# A nanobody against a bacterial DUF2203 domain protein

Target, a bacterial DUF2203 domain-containing protein: MGELIQILQRKRFSLAEAESLLPVIRRITQEAVQDFLILEEKLKRHQHAPDQWKEIEEEIAGVLNHWSEKIFKLGCQPKGIWLVDFDNGKGYYCWRYGDEGIDYFHGYHEGFAGRTAIRR

Starting nanobody (VHH): QVQLQESGGGLVQAGGSLRLSCAASGSTLRYYNVGWYRQAPGKQRELVAHSIVIGSPEYADSVKGRFTISRDNAKNTVYLQMNSLKPEDTAVYYCNALRTRSSGGVDDYWGQGTQVTVSS

Here is the predicted structure of the unmutated complex.
Amino acid sequence: MGELIQILQRKRFSLAEAESLLPVIRRITQEAVQDFLILEEKLKRHQHAPDQWKEIEEEIAGVLNHWSEKIFKLGCQPKGIWLVDFDNGKGYYCWRYGDEGIDYFHGYHEGFAGRTAIRR
Amino acid sequence: QVQLQESGGGLVQAGGSLRLSCAASGSTLRYYNVGWYRQAPGKQRELVAHSIVIGSPEYADSVKGRFTISRDNAKNTVYLQMNSLKPEDTAVYYCNALRTRSSGGVDDYWGQGTQVTVSS
């Protein structure tokens, strides 16, 4: 287990609560994805220009930090590009950009590869 | 396409240490969640340590305090420092790199694994 204090400070979600937030999370994530895509393409065009490459990487970090701040403020945990976990007291309901809904769960230390379908 | 190559496994006495490396080629690991998983004979693969693009590393309870995951983005390599090894740590250790693509798919790459054997 990571930081116990961090876990105790975060909101815990029922599935219904997580689903009610999903439209907002999807919109925030879609905006970040669009910004990241533009910068990722720019990075490919400048892969042999060290000063421009470094500047673009800093812009990408800004997009990721801004996205993660928004997700965190909703009580959720951003888990990389573009994964959001909802702590439910037993593990995480998880959503990935492109999923139609919150259909998966994984334990606190099982990671994405250990996620299983939620029975409804 | 990302190719992952693990190294650093071997035979070690209980109480000893090993450092595993996961070197990537084909793309930077900077924007991937990278995990170490292990599989002992007759058991399911389990997450050992997880380096997340955003946030603190996560560890299985069985290795917390003994193992440390770290990244070197300049070398495009992720490490697992394993201290105070026990016979129950004996397994094949796999590196996994996971990223949700901005287009909605998943990049999910695995190395071939490296054997760790801890003798009593």

The site combined target helices (including Phe36, Leu37, Glu40, Glu57, Ile60 and Leu64), a strand-and-loop stretch from Pro78 to Leu83, the Arg96–Tyr97 pair, and a loop from His109 to Ala113. Residues are numbered sequentially along each chain, not by an antibody scheme.

All structures and changes in binding described here were predicted, not measured. Each design was built on the current lead, initially the starting nanobody, and compared with it.

## CDR1, the helices and target Lys79

Design 1 combined Tyr31Lys and Asn33Lys. Binder Tyr31 had rested against target Phe36, Ile60, Leu64 and Ile81, while Asn33 hydrogen-bonded to the backbone of target Lys79. In simulations of the complex, this variant was predicted to bind far less favorably than the current lead. It could not be placed reliably on the target. A charge in a hydrophobic patch and another near Lys79 were both plausible liabilities, but their effects could not be separated.

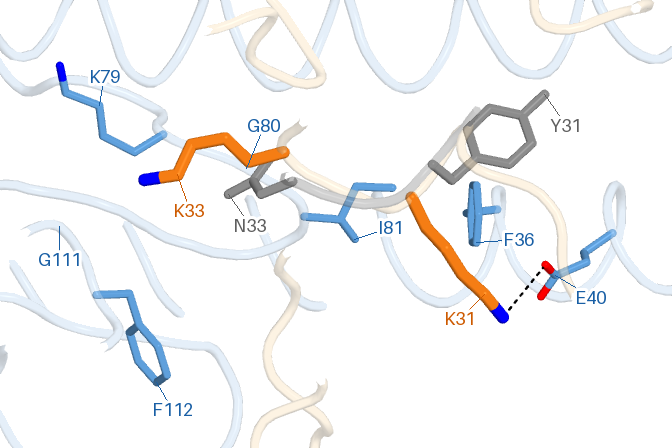
Tyr31Lys and Asn33Lys near target Phe36, Lys79 and Ile81, with old side chains gray, new ones orange and target residues blue. Here and below, any dashes link polar atoms that lie close in one sampled model; some don't hold up in repeat predictions, and the text doesn't count them.

Design 2 carried Asn33Thr alone, at the residue bonded to the target's Lys79 backbone. It was predicted to be affinity-enhancing and became the current lead. Threonine kept the bond, while in CDR3 Thr100 gained contact with target Trp82 and Tyr97, and Ser102 with target Leu37. The compact, β-branched side chain may have let the whole binder seat better.

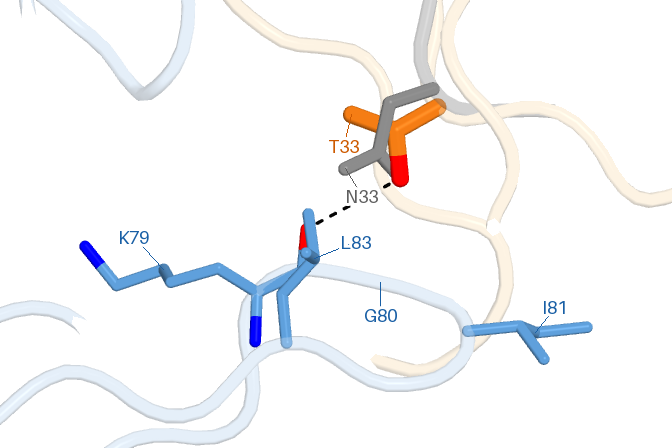
Asn33Thr beside target Lys79, Gly80, Ile81 and Leu83.

Design 3 paired Arg30Leu with Gly105Ser. Binder Arg30 had lain against target Glu57 in a salt bridge, and Gly105 only grazed target Arg96. Judged against the current lead, the pair conferred diminished predicted binding. Leu30 hardly reached Glu57, and Ser105 had no lasting target contact. The missing salt bridge was the likelier cause, though neither mutation was tested alone.

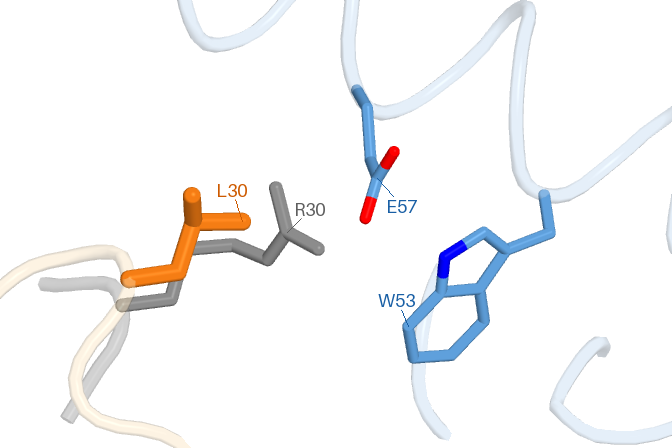
Arg30Leu near target Trp53 and Glu57.

## CDR3 and the neighboring CDR contacts

Design 4 introduced Ser102Leu, where the serine had touched target Leu37. Were the binder to adopt it, the expected result would be a loss of binding. Leucine met the same Leu37 and found no additional partner. Pairing two leucines looked reasonable chemically, and the contacts did not explain the loss.

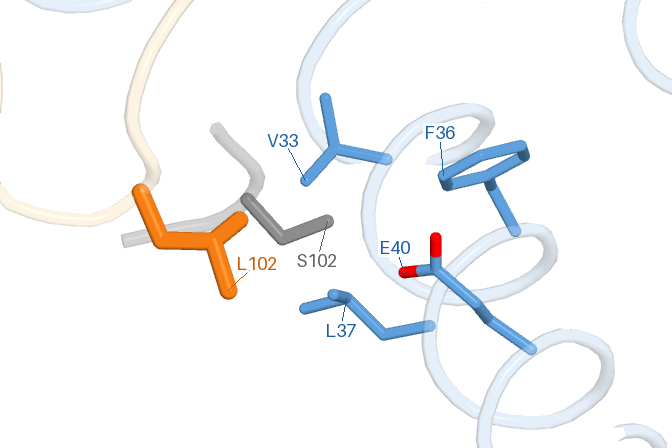
Ser102Leu facing target Val33, Phe36, Leu37 and Glu40.

Design 5 combined Thr100Ser and Gly105Asp. Binder Thr100 had shared a backbone-to-backbone hydrogen bond with target Ile81 and sat against Trp82, Arg96 and Tyr97; Gly105 brushed Arg96. Together, the mutations raised predicted affinity, and both entered the current lead. Ser100 kept the Ile81 bond and Trp82 contact and hydrogen-bonded to the Tyr97 backbone, although its packing on Arg96 and Tyr97 lapsed, as did binder Arg99's on target Phe36. Asp105 still only brushed Arg96. The new bond or a loose attraction between aspartate and arginine could have helped, so neither mutation could take the credit.

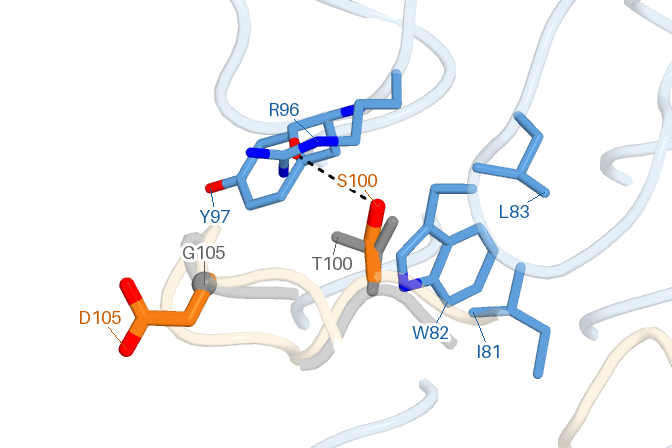
Thr100Ser and Gly105Asp near target Ile81, Trp82, Arg96 and Tyr97.

Design 6 made the reversion Thr33Asn, at the hydrogen bond to the target's Lys79 backbone. It appeared to compromise modelled binding. Asparagine held that bond, but the binder's framework residues Tyr37 and Leu47 both came away from target Gly111. This suggested that position 33 influenced how the framework met the target's loop.

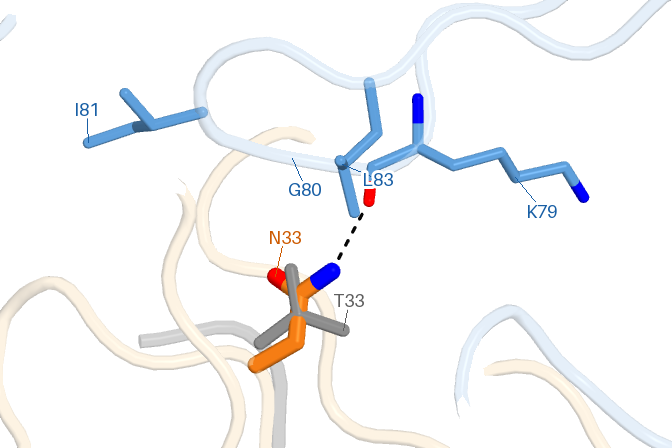
Thr33Asn beside target Lys79, Gly80, Ile81 and Leu83.

Design 7 joined Arg30Leu to Ile54Leu. Binder Arg30 had formed the salt bridge with target Glu57, and Ile54 in CDR2 had leaned on target Leu64 and Asn65. In simulations, the variant was predicted to bind less favorably than the current lead. Leu30 again scarcely touched Glu57, and Leu54 retained only Leu64. Two losses sharing Arg30Leu pointed toward the salt bridge, without clearing the accompanying mutations.

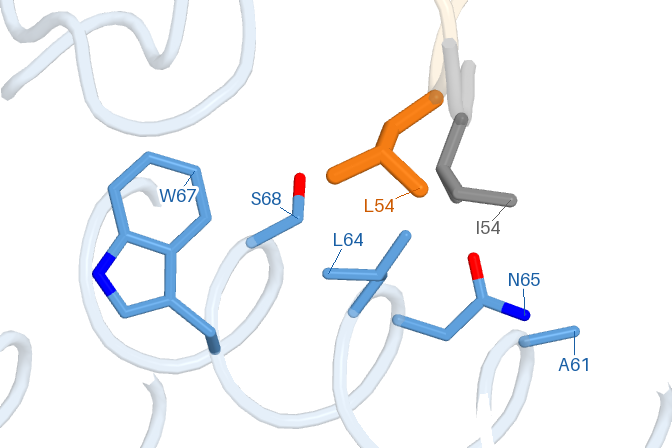
Ile54Leu near target Leu64, Asn65, Trp67 and Ser68.

Design 8 carried Val106Ile, at a CDR3 residue lying against target Arg96. The variant was predicted to be affinity-enhancing and took over as the current lead. Isoleucine kept that contact, and binder Ser100 gained a hydrogen bond to Arg96. The extra carbon may have supported the arginine in a position suited to bonding.

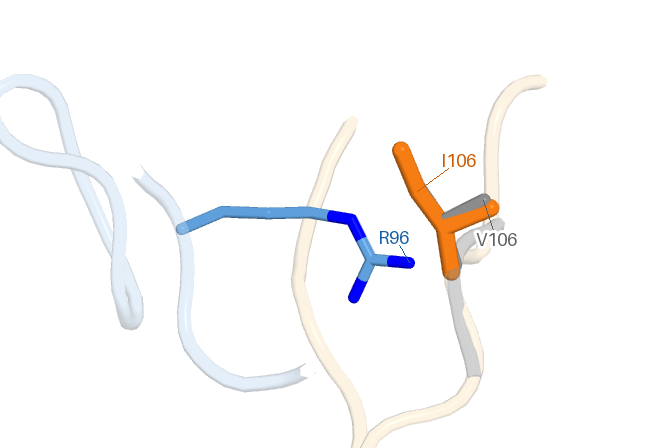
Val106Ile against target Arg96.

Design 9 tried Thr33Asn on this new lead, where threonine still bonded to the target's Lys79 backbone. Judged against the current lead, it conferred greatly diminished predicted binding. The Lys79 bond survived, but binder Tyr37 and Leu47 left target Gly111, and Leu47 lost its backbone hydrogen bond with target His109. New contacts from binder Arg99 to target Phe36 and from Ile106 to target Phe112 apparently could not compensate for the loosened framework.

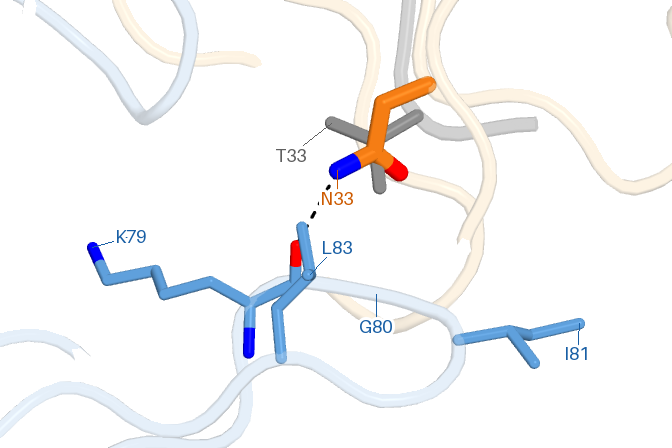
Thr33Asn near target Lys79, Gly80, Ile81 and Leu83.

## CDR1 and CDR2 around target Leu64 and Ile81

Design 10 introduced Tyr31Leu, replacing a ring that had spanned target Phe36, Ile60 and Ile81. Were the binder to take it on, the expected result would be weaker binding. Leucine reached Phe36 and Ile81 but not Ile60, and the bond from binder Ser100 to target Arg96 disappeared. The patch seemed to need the ring's reach as well as a hydrophobic surface.

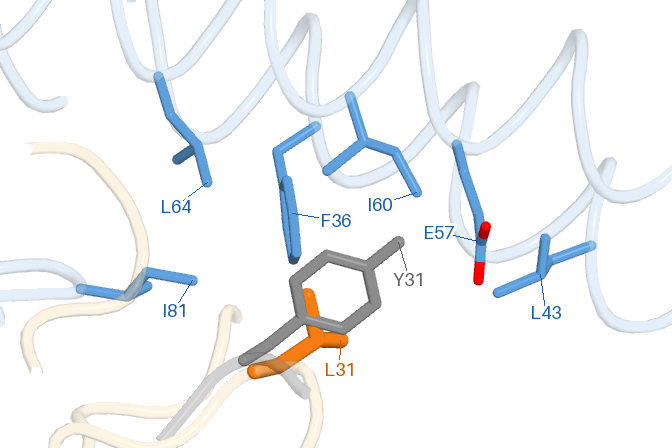
Tyr31Leu among target Phe36, Ile60, Leu64 and Ile81.

Design 11 combined Thr33Asn, at the bond to the target's Lys79 backbone, with Ile54Phe, where isoleucine had touched target Leu64. The pair sharply lowered predicted affinity. Phe54 spread across target Leu64, Trp67, Ser68, Pro78, Gly80 and Ile81, and Asn33 kept its bond. However, the framework lost its hold on target Gly111 and His109 just as in design 9, so Thr33Asn was probably enough to account for the drop.

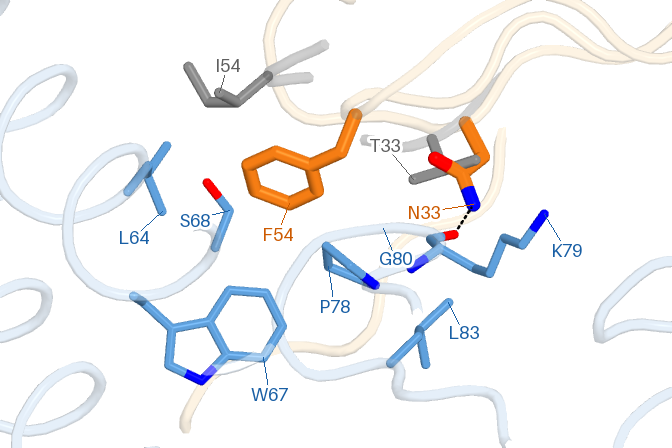
Ile54Phe and Thr33Asn near target Leu64, Trp67, Ser68 and Lys79.

Design 12 isolated Ile54Phe, again replacing the isoleucine on target Leu64. It appeared about neutral for modelled binding, and the current lead stayed. The ring touched target Leu64, Trp67, Ser68 and Gly80. There was evidently room for an aromatic group here, but a wider footprint brought no clear predicted benefit.

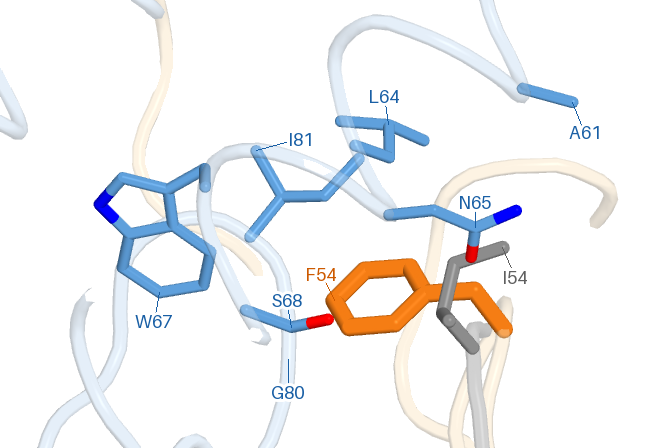
Ile54Phe beside target Leu64, Trp67, Ser68 and Gly80.

Design 13 put Thr33Gln at the residue bonded to the target's Lys79 backbone. This variant was computed to bind far less favorably than the current lead. Glutamine kept the bond and reached target Leu83, while binder Ser100 lost its bond to target Arg96. Asparagine, threonine and glutamine could all bond to Lys79, so threonine's advantage probably lay in its compact shape.

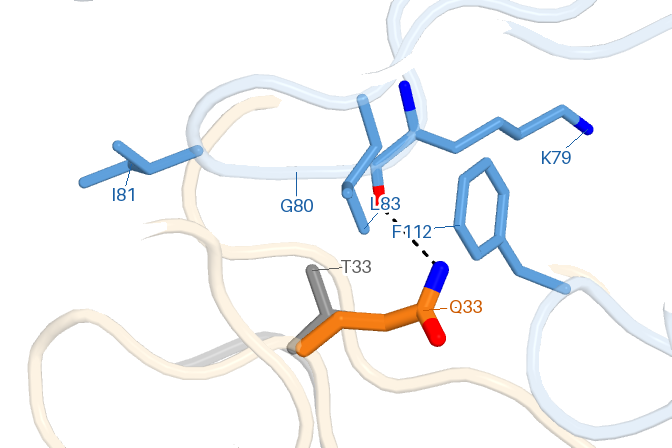
Thr33Gln near target Lys79, Ile81, Leu83 and Phe112.

Design 14 paired Tyr31Leu with Thr33Asn. The tyrosine had covered target Phe36, Ile60 and Ile81, and the threonine had bonded to the Lys79 backbone. The variant was predicted to be strongly affinity-lowering. Asn33 kept its bond, but Leu31 missed Ile60, the framework left target Gly111, and binder Glu58 no longer packed against Lys79. Each mutation had been unfavorable alone, and neither seemed to offset the other.

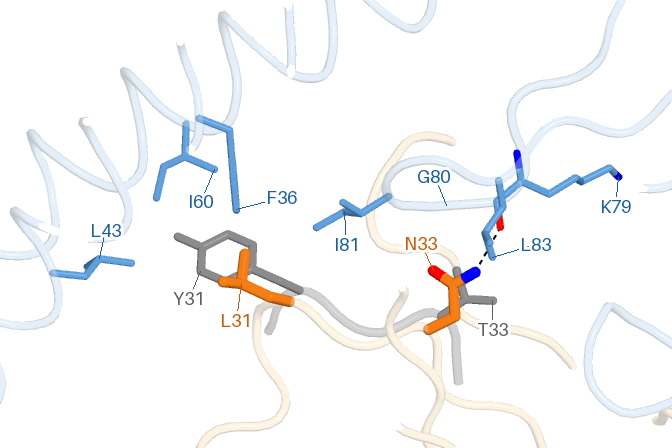
Tyr31Leu and Thr33Asn near target Phe36, Ile60, Lys79 and Ile81.

Design 15 carried Val53Pro, at a CDR2 residue that just skimmed target Leu64. Judged against the current lead, it conferred essentially no change in predicted binding and was not kept. Proline made similarly faint contact with target Gly80 and Ile81. This marginal position seemed to tolerate a more rigid backbone.

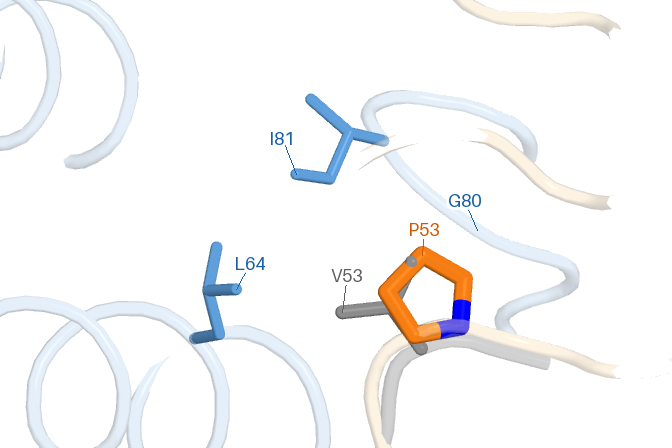
Val53Pro near target Leu64, Gly80 and Ile81.

## Binder position 33 and the CDR3 tip

Design 16 combined Thr33Asn and Asp105Gly. Threonine had bonded to the target's Lys79 backbone, and aspartate had lightly touched target Arg96. Were the binder to adopt both, a large loss of binding would be expected. The new residues kept those contacts, but amid other shifts the framework again left target Gly111, and binder Leu98 left target Leu83. Since Thr33Asn alone was already very costly, this revealed little about Asp105.

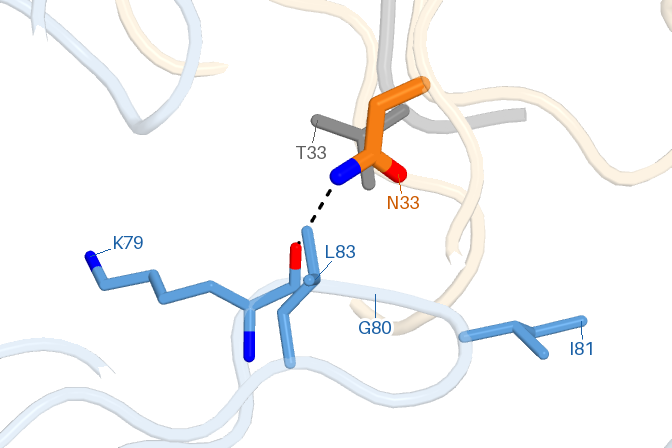
Thr33Asn alongside target Lys79, Gly80, Ile81 and Leu83.

Design 17 introduced Ser103Met, where serine had only grazed target Tyr97. The mutation lowered predicted affinity. Methionine found no stable partner. Binder Leu98 lost target Ala113 and Ser100 lost its bond to target Arg96, although Arg99 and Ile106 picked up target Phe36 and Phe112, respectively. The longer side chain may have shifted CDR3 while contributing nothing itself.

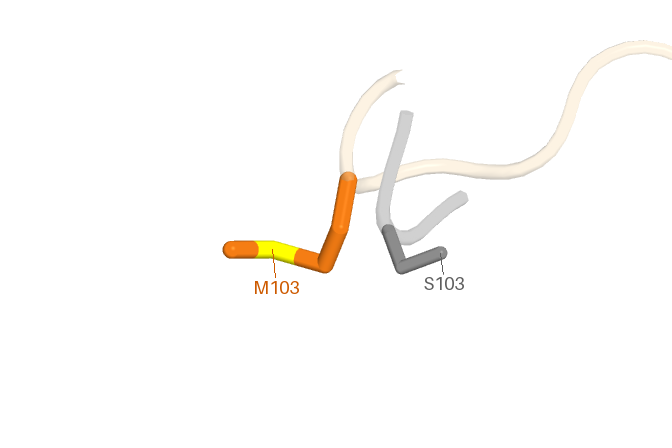
Ser103Met, with no target residue near enough to be drawn.

Design 18 paired Thr33Asn with Val34Ile. Threonine had made the bond to the target's Lys79 backbone, whereas valine had no consistent target contact. The pair appeared to compromise modelled binding severely. Asn33 kept the bond and Ile34 stayed off the target. The framework parted from target Gly111, as with every return to asparagine, and binder Leu98 lost target Ala113. Thr33Asn was again the likely cause.

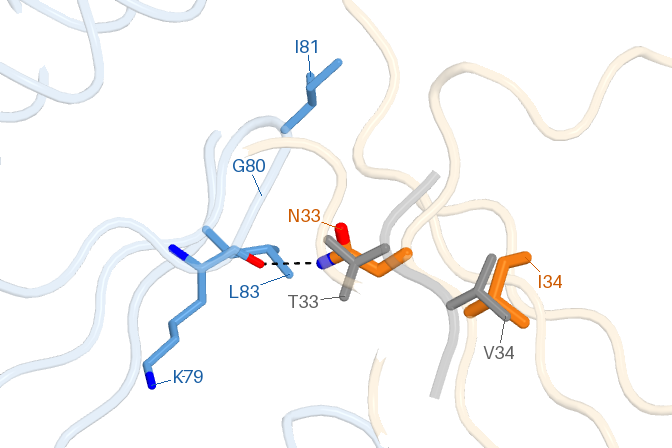
Thr33Asn and Val34Ile near target Lys79, Gly80, Ile81 and Leu83.

Design 19 carried Ser102Arg, at the serine touching target Leu37. In simulations, the variant was predicted to bind far less favorably than the current lead. Arginine lay across target Val33 and Leu37 without forming a salt bridge, while binder Leu98 lost target Ala113 and Ser100 lost its bond to target Arg96. With leucine also unfavorable here, bulk may have been the shared problem, worsened by placing a charge on a hydrophobic surface.

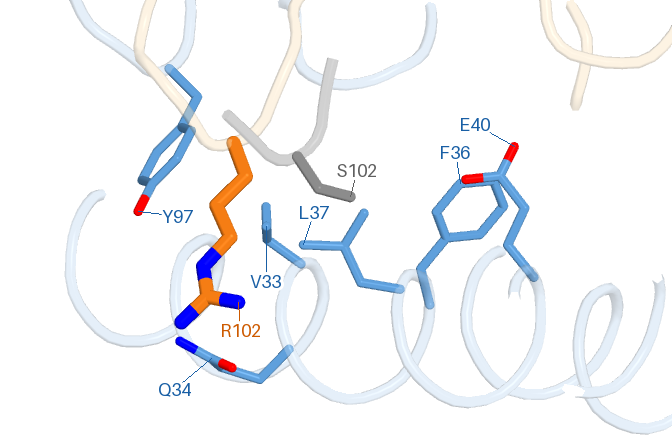
Ser102Arg facing target Val33, Phe36, Leu37 and Glu40.

## The final interface

The best overall was design 8, which carried Asn33Thr, Thr100Ser, Gly105Asp and Val106Ile. It was predicted to bind far better than the starting nanobody, with a confidently modelled interface.

Final nanobody: QVQLQESGGGLVQAGGSLRLSCAASGSTLRYYTVGWYRQAPGKQRELVAHSIVIGSPEYADSVKGRFTISRDNAKNTVYLQMNSLKPEDTAVYYCNALRSRSSGDIDDYWGQGTQVTVSS

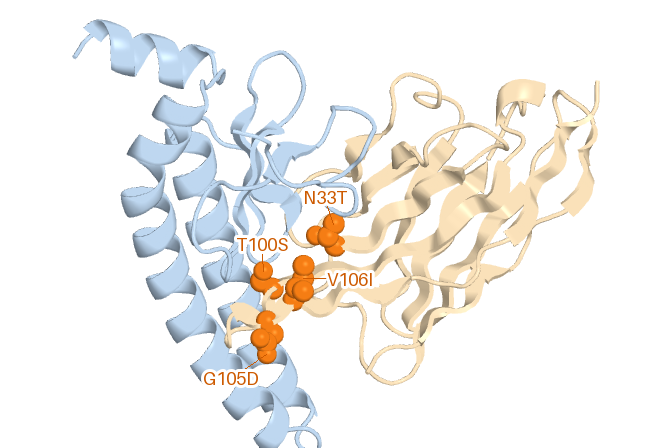
The whole final complex, with the target pale blue, the binder pale orange and side chains that differ from the start as orange spheres.

In CDR1, the predictions favored a compact threonine at position 33, bonded to the target's Lys79 backbone, and a tyrosine at 31 spanning target Phe36, Ile60 and Ile81. Designs that kept Arg30 paired with target Glu57 also fared better, though that position was never changed alone. Two more salt bridges, binder Glu58 to target Lys79 and binder Arg99 to target Glu40, were present but untested. Framework Tyr37 and Leu47 rested on the target loop around Gly111, and position 54 accepted either isoleucine or phenylalanine against target Leu64.

In CDR3, the predictions favored isoleucine at 106 against target Arg96 and small serines at 102 and 103. Ser100, bonded to target Ile81, Arg96 and Tyr97, was favored as a pair with Asp105.

The predictions argued against asparagine or glutamine at binder position 33, lysines together at 31 and 33, leucine in place of the ring at 31, and bulky residues at 102 or 103. Extra local contacts were a poor guide: the more favorable designs tended to preserve the framework's hold on target Gly111 and the bond from Ser100 to target Arg96.